The site addressed here, on the bacterial molybdopterin synthase sulfur carrier subunit, posed a problem of mixed chemistry. Several aspartates and an arginine shared the surface with histidines and aliphatic side chains, so a binder had to accommodate charges of both signs as well as nonpolar patches. All structures and binding outcomes described below were computed rather than measured.

Target sequence: MATVHLPSGLTQYTGGVETIDIDAARVPELIAALGHRFPQIAEQLGEMAVAIDGEIYQDPGYQLLRADSDVHLVPRIAGG

Starting antibody Fv: VH: EVQLVQSGAEVKKPGASVKVSCKASGYTLTSALMHWVRQAPGQGLEWIGYIDILRDTTTYARKFQGRVTMTADTSTSTVYMELSSLRSEDTAVYYCARRGSGKKKGFQYWGQGTLVTVSS VL: DVQVTQSPSSLSASVGDRVTITCRSSQSNEGFFNTIYFSWYLHKPGKAPQLLIYETSTRASGVPDRFSGSGSGTDFTLTISSLQPEDFATYYCQQSDGHLSTFGQGTKVEIK

This is the structural model for those sequences.
Amino acid sequence: MATVHLPSGLTQYTGGVETIDIDAARVPELIAALGHRFPQIAEQLGEMAVAIDGEIYQDPGYQLLRADSDVHLVPRIAGG
Amino acid sequence: EVQLVQSGAEVKKPGASVKVSCKASGYTLTSALMHWVRQAPGQGLEWIGYIDILRDTTTYARKFQGRVTMTADTSTSTVYMELSSLRSEDTAVYYCARRGSGKKKGFQYWGQGTLVTVSS
Amino acid sequence: DVQVTQSPSSLSASVGDRVTITCRSSQSNEGFFNTIYFSWYLHKPGKAPQLLIYETSTRASGVPDRFSGSGSGTDFTLTISSLQPEDFATYYCQQSDGHLSTFGQGTKVEIK
């Protein structure tokens, strides 16, 4: 199961949960599972960038996840 | 049972390359990163980098960028670390290492180590 | 580059002593991550390192309860509550952000 780290701005909507293990093979499945677990953040999740083991994907698409993947949800960098 | 078994000791001359193997068993090779760590005589542990076999990507510590290459052969469950342009300070024991399962972020599983000696 | 400073570099102790080893790490502001994973290892010559503590304070499987880890922010501590003969070794802390990893320089614990 990949370990997902939620940004501090969202933990008020998850009951204080900062990390959670999710069984998903690809990023879209991970996002969907996380949104089912925490419905209050589901819409925001779709707008986030994803870091997989420190490598940032502003548009993660169908990126693969390992069982030991370390995933961070981060705000997308908007154009300036 | 996760086991990591490394290739035997090597003696190399300065300027050469060395390729150390790490044969993994007890898990699906693509399910976890494989890390490499070394220890020179009288020195501490030094992280070299990792290979993400599933995603076919690598990450190397800045010190080793440009000299290290990590590859994998999933058909033999073996990971390789190649270090080029060897110098005497590259004399060290080289370890492959893997994180524990679940939420464990420390290196639970280690190979037995491979001594690489660089001498003229 | 993340830097990890471990102290002391060596110490002499007797069986039964309480031993404390500290590490201080820097935090990078260049990434989006404030997540730091901190681990402790025991290492004896001729053997692979052994994981003692991960995620600051969680003992690895099979590690005796005399080993404990603590810390927050940039300061982290390994404590051995009652040193045993098998505990004379070199100890390393390790910091990782899930991507890059850095070891401290080590602390050699020697018999007095």

Binder residues are marked HC (heavy chain) or LC (light chain) and numbered sequentially along each chain, not by an antibody convention. Each variant carried one replacement and was compared with the working design, the best obtained up to that point.

## Variant 1: LC Asp97Ser

LC Asp97, in CDR-L3, only grazed target Asp70. With serine in its place, predicted binding improved greatly, and the variant became the working design. Serine made no persistent contact, but HC Arg99 gained a salt bridge to target Asp70, and LC His99 gained hydrogen bonds to target Asp53 and Arg66. Removing a carboxylate probably relieved repulsion from this acidic surface.

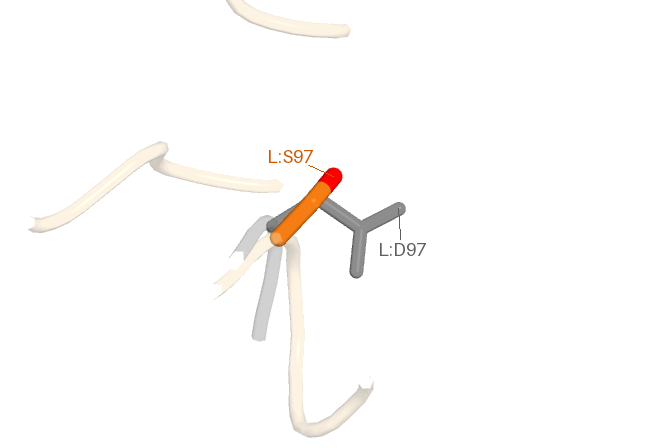
LC Asp97Ser, with the previous binder overlaid on the new pose, the old side chain gray and the new orange; target residues, otherwise blue, are too distant to appear. These views use one predicted model apiece and draw its polar contacts as dashes; only those that persist from model to model count as bonds in the text.

## Variant 2: HC Lys105Ile

HC Lys105, in CDR-H3, lay against and hydrogen-bonded to target Thr3, and formed a salt bridge with target Asp70. Isoleucine was predicted to leave the antibody far less able to bind, and lysine was kept. The new side chain found no lasting contact, and HC Ser101 lost its hydrogen bond to the target Met1 backbone. A branched hydrocarbon presumably could not replace lysine's reach and polar tip.

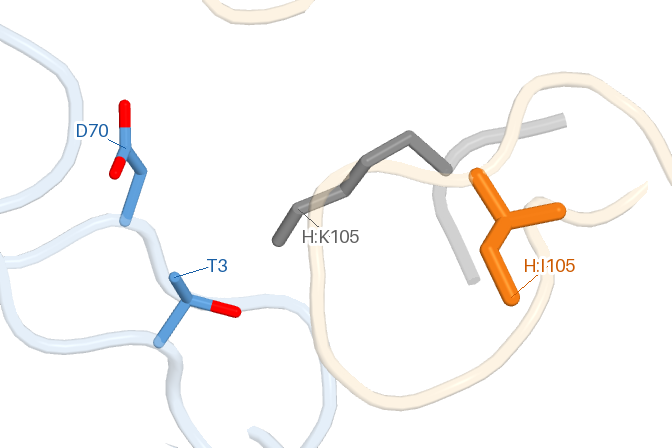
HC Lys105Ile with target Thr3 and Asp70.

## Variant 3: HC Leu33Asn

HC Leu33, in CDR-H1, rested against target Arg66 while its backbone hydrogen-bonded to target Asp68. Against the working design, the asparagine variant's predicted binding was judged far worse, and it was discarded. The complex could not be modelled reliably, so a poor fit of the amide beside these charged residues remained a conjecture.

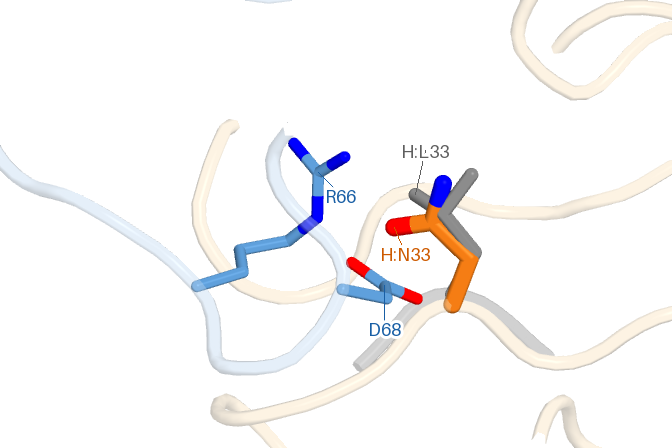
HC Leu33Asn overlaid on the earlier design's pose, with target Arg66 and Asp68.

## Variant 4: HC Leu33Val

The same leucine, contacting target Arg66 and Asp68, was changed to valine. For predicted binding, the replacement was neutral, and leucine stayed. Valine preserved both contacts, suggesting that a smaller aliphatic group sufficed. HC Arg99 lost its salt bridge to target Asp70 without evident cost.

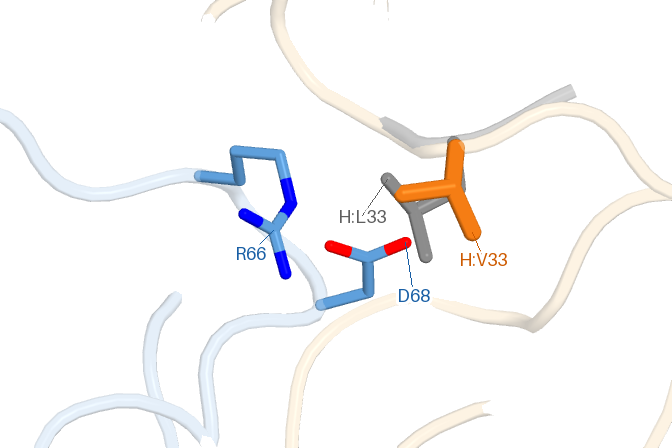
HC Leu33Val with target Arg66 and Asp68.

## Variant 5: HC Ser31Asp

HC Ser31, in CDR-H1, shared a backbone-to-backbone hydrogen bond with target Ala67. Aspartate was predicted to strongly disfavor complex formation and was not adopted. Its backbone bonded to target Arg66 instead, and the losses included the HC Leu33 bond to target Asp68 and HC Leu54 packing against target Leu64. Added negative charge near target Asp68 may have displaced the loop.

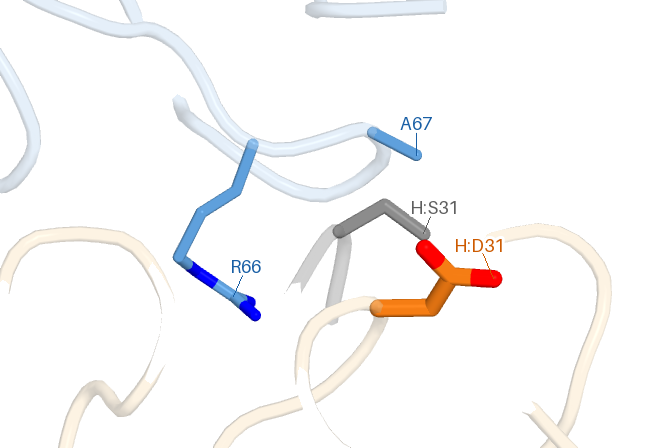
HC Ser31Asp with target Arg66 and Ala67.

## Variant 6: LC His99Lys

LC His99, in CDR-L3, hydrogen-bonded to target Asp53 and Arg66 and lay against Asp53 and Asp68. With lysine, predicted binding held steady, and histidine was retained. Lysine only brushed target Asp53. Both salt bridges to target Asp70 disappeared, while HC Lys105 gained hydrogen bonds to the backbone of target Asp68 and Ser69, perhaps in compensation.

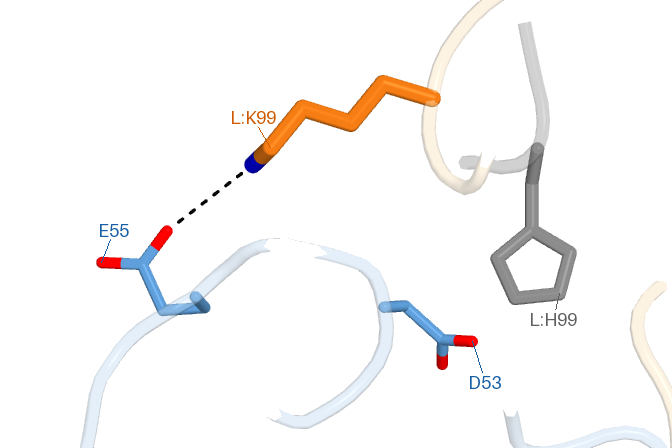
LC His99Lys, with the previous binder overlaid on the new pose, beside target Asp53 and Glu55.

## Variant 7: LC His99Gln

Glutamine was then placed where histidine met target Asp53, Arg66 and Asp68. The antibody was expected to be about as able to bind as before, so the working design stood. Glutamine hydrogen-bonded to target Asp53 and the Asp68 backbone. Together with the lysine result, this suggested that the imidazole ring was dispensable.

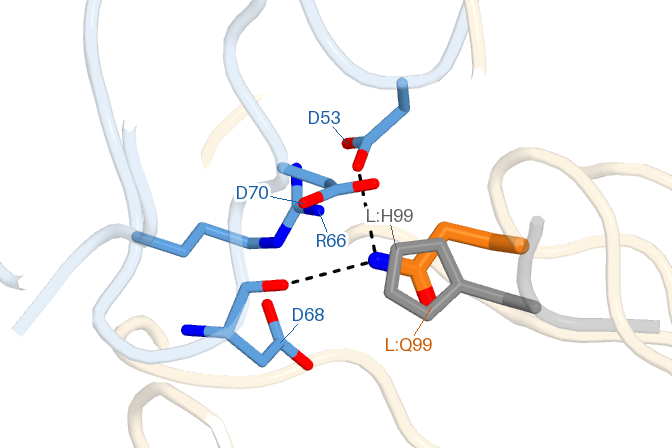
LC His99Gln with target Asp53, Arg66, Asp68 and Asp70.

## Variant 8: HC Leu33Asp

HC Leu33, still touching target Arg66 and bonded through its backbone to Asp68, was replaced by aspartate. Computed binding was far worse than for the working design, and the variant was dropped. No dependable binding geometry emerged. Repulsion from target Asp68 was plausible, but uncharged asparagine had also fared badly, pointing to a difficulty with their similarly shaped, planar polar groups.

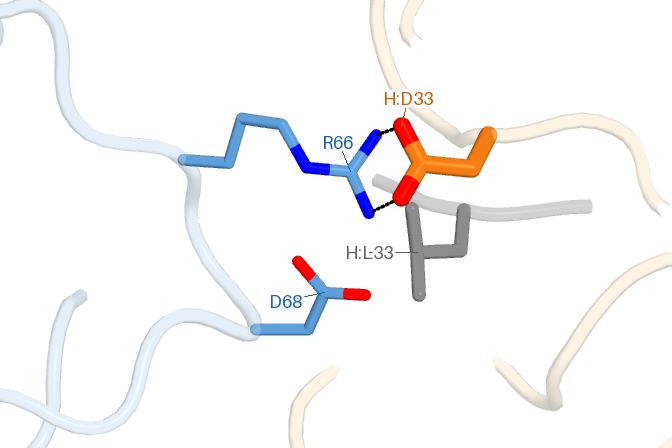
HC Leu33Asp with target Arg66 and Asp68.

## Variant 9: HC Lys103Gln

HC Lys103, in CDR-H3, lay against target Thr19 and Asp21, and its backbone hydrogen-bonded to target Thr3 and Asp21. Glutamine was neutral for modelled binding and was not carried forward. It kept both backbone bonds and added a hydrogen bond to target Thr19, so positive charge appeared unnecessary here.

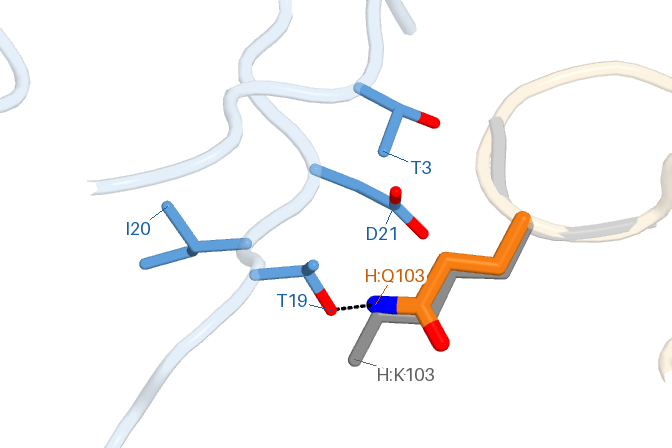
HC Lys103Gln with target Thr3, Thr19, Ile20 and Asp21.

## Variant 10: LC Gly98Asn

LC Gly98, in CDR-L3, had no sustained contact with the target. Asparagine was predicted to favor complex formation and entered the working design. It settled against target Asp53, probably extending the interface where glycine had offered no side chain.

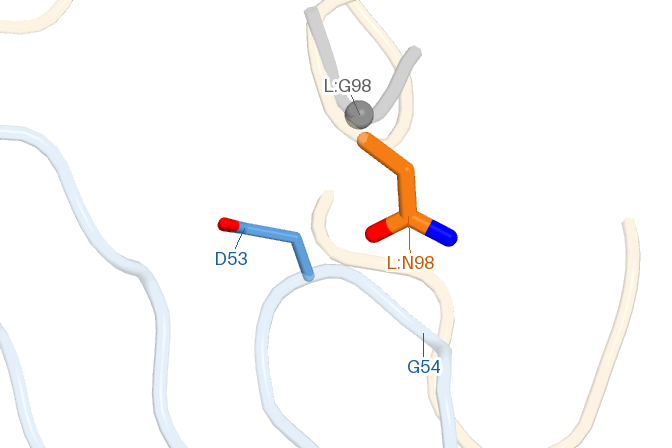
LC Gly98Asn with target Asp53 and Gly54.

## Variant 11: HC Ala32His

HC Ala32, in CDR-H1, made only marginal contact with target Arg66 and Asp68. With histidine, predicted binding improved, and the replacement was kept. Histidine packed against target Asp68, while LC Asn98 gained a hydrogen bond to the target Gly54 backbone. The larger polar ring may have filled space beside the carboxylate that alanine left open.

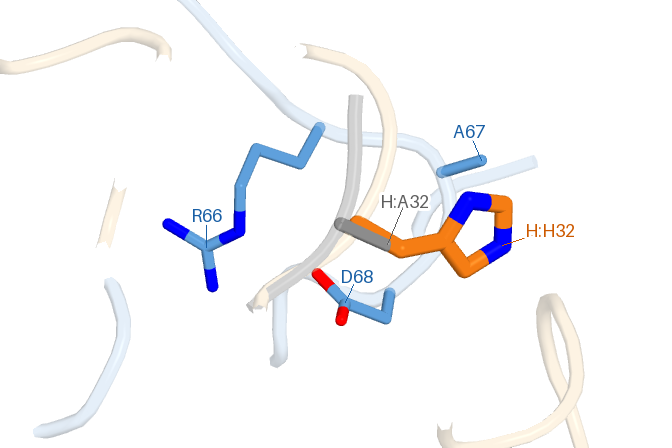
HC Ala32His with target Arg66, Ala67 and Asp68.

## Variant 12: LC Ser96Asp

LC Ser96, in CDR-L3, did not consistently touch the target. Aspartate was predicted to leave the antibody about equally able to bind, and serine remained. The new residue was likewise unengaged, although CDR-L1 contacts rearranged around target His5, Asp70 and His72. Its charge was presumably too remote to matter much.

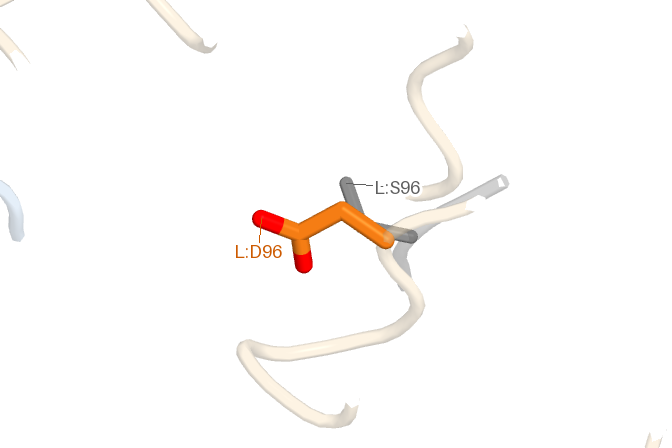
LC Ser96Asp, with no target residue near enough to be drawn.

## Variant 13: LC Thr35Asn

LC Thr35, in CDR-L1, rested on target His5 and hydrogen-bonded to target His72. The asparagine variant's computed binding was judged equivalent, and threonine was kept. Asparagine preserved the hydrogen bond but not the packing, which suggested that the latter contributed little.

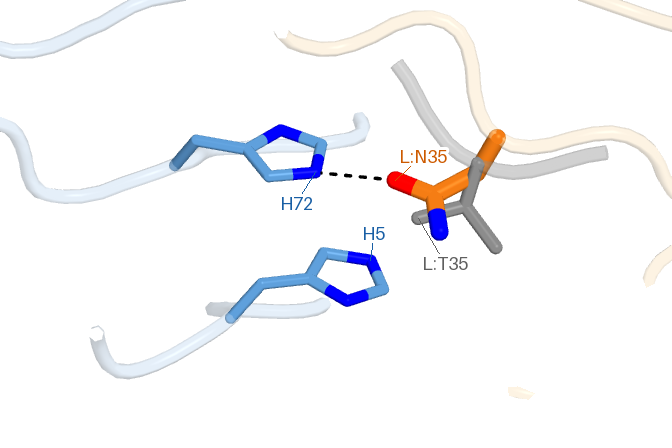
LC Thr35Asn with target His5 and His72.

## Variant 14: HC Asp52Arg

HC Asp52, in CDR-H2, lay against target Arg66 and formed a salt bridge with it. Arginine was strongly detrimental to predicted binding and was rejected. No trustworthy arrangement of the complex was obtained. The likeliest cause was that charge reversal turned an attraction into a repulsion while adding bulk.

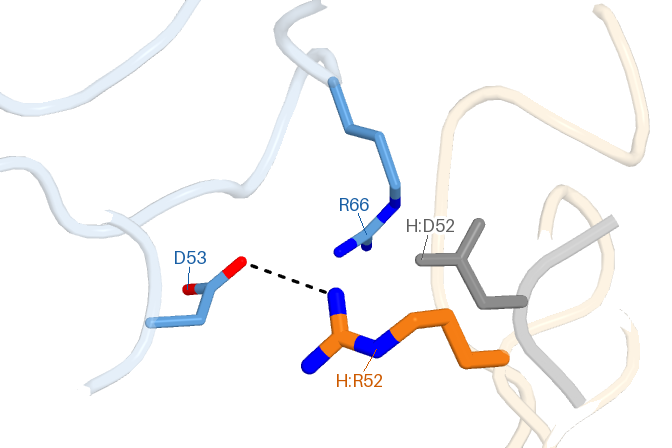
HC Asp52Arg with target Asp53 and Arg66.

## Variant 15: HC Lys103Arg

HC Lys103 now contacted target Asp21 through packing and a backbone hydrogen bond. Arginine was expected to leave complex formation essentially unaffected and was not taken up. Only the backbone bond persisted, implying, as with glutamine, that the main chain mattered more than the side chain.

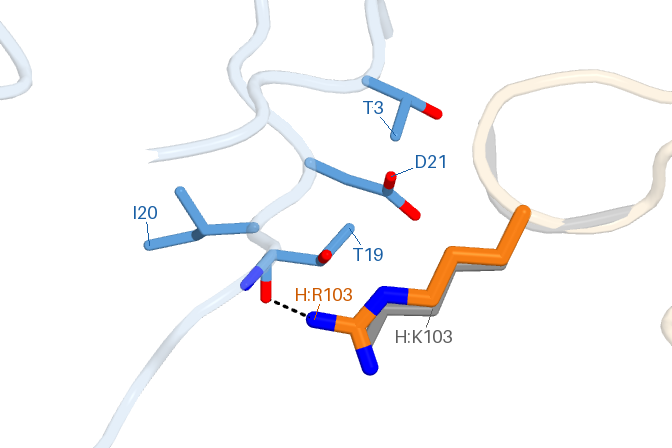
HC Lys103Arg with target Thr3, Thr19, Ile20 and Asp21.

## Variant 16: HC Leu33Ser

HC Leu33, with its contacts to target Arg66 and Asp68 unchanged, was replaced by serine. Predicted binding held steady, and leucine stayed. Serine gave up the Arg66 packing but kept the backbone bond to Asp68 and added another through its hydroxyl. Both salt bridges to target Asp70 were again lost. Hydrophobicity thus seemed optional, and a small hydroxyl may have fitted where asparagine and aspartate did not, although those were tested in an earlier working design.

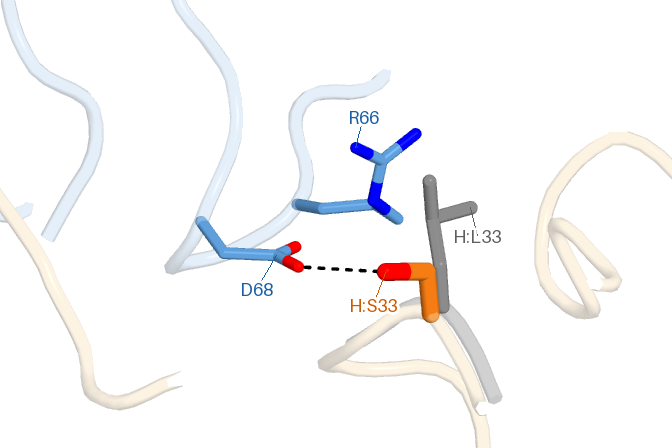
HC Leu33Ser with target Arg66 and Asp68.

## Variant 17: LC Asn98Gln

LC Asn98 touched target Asp53 and hydrogen-bonded to the target Gly54 backbone. Glutamine was predicted to leave the antibody similarly able to bind, and asparagine was retained. The longer amide lost the hydrogen bond but still lay against Asp53, consistent with that packing being the main advantage over glycine.

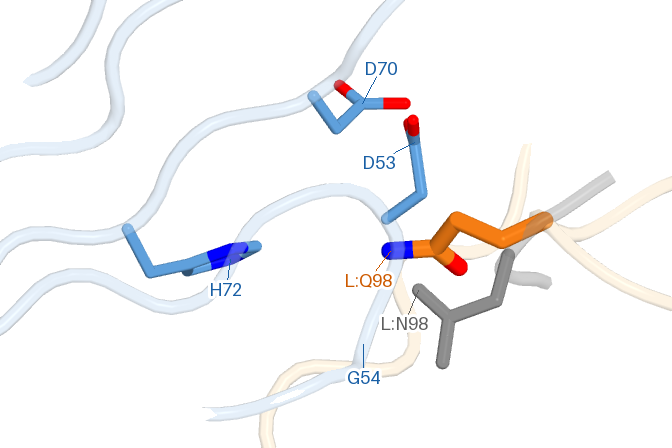
LC Asn98Gln with target Asp53, Gly54, Asp70 and His72.

## The final design and the preferences of the site

The best design combined LC Asp97Ser, LC Gly98Asn and HC Ala32His, and its predicted binding was far better than that of the starting antibody.

Final sequence: VH: EVQLVQSGAEVKKPGASVKVSCKASGYTLTSHLMHWVRQAPGQGLEWIGYIDILRDTTTYARKFQGRVTMTADTSTSTVYMELSSLRSEDTAVYYCARRGSGKKKGFQYWGQGTLVTVSS VL: DVQVTQSPSSLSASVGDRVTITCRSSQSNEGFFNTIYFSWYLHKPGKAPQLLIYETSTRASGVPDRFSGSGSGTDFTLTISSLQPEDFATYYCQQSSNHLSTFGQGTKVEIK

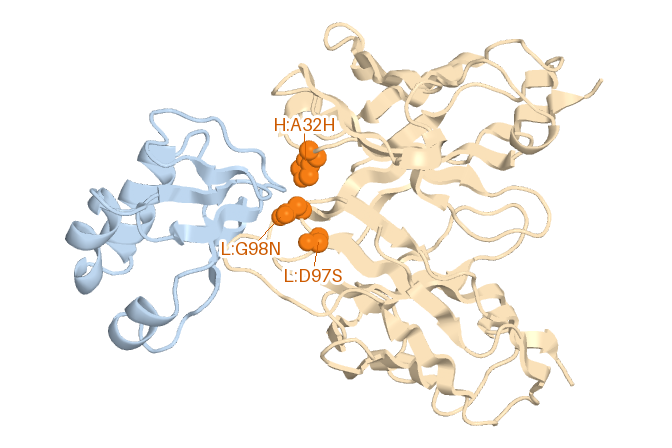
The final complex, with the target pale blue, the binder pale orange and the side chains that differ from the start shown as orange spheres.

The predictions favored a heavy chain closely matched to the target loop from Leu64 to Asp68. This meant an aspartate at HC 52 facing target Arg66, histidine at HC 32 against target Asp68, and backbone hydrogen bonds from HC 31 and HC 33, the latter accepting leucine, valine or serine. In CDR-H3, they favored the long, polar lysine at HC 105, reaching target Thr3 and Asp70, although its salt bridge could be lost without a net penalty.

In the light chain, the predictions preferred uncharged serine at LC 97 and an amide side chain at LC 98 against target Asp53. LC Phe33 covered the nonpolar patch of target Ala51, Ile56 and Val74, but was never varied. HC 103, LC 35, LC 96 and LC 99 tolerated the polar or charged alternatives tried. The changes to avoid, by the same predictions, were a carboxylate at LC 97 or HC 31, asparagine or aspartate at HC 33, isoleucine at HC 105, and arginine at HC 52 opposite target Arg66.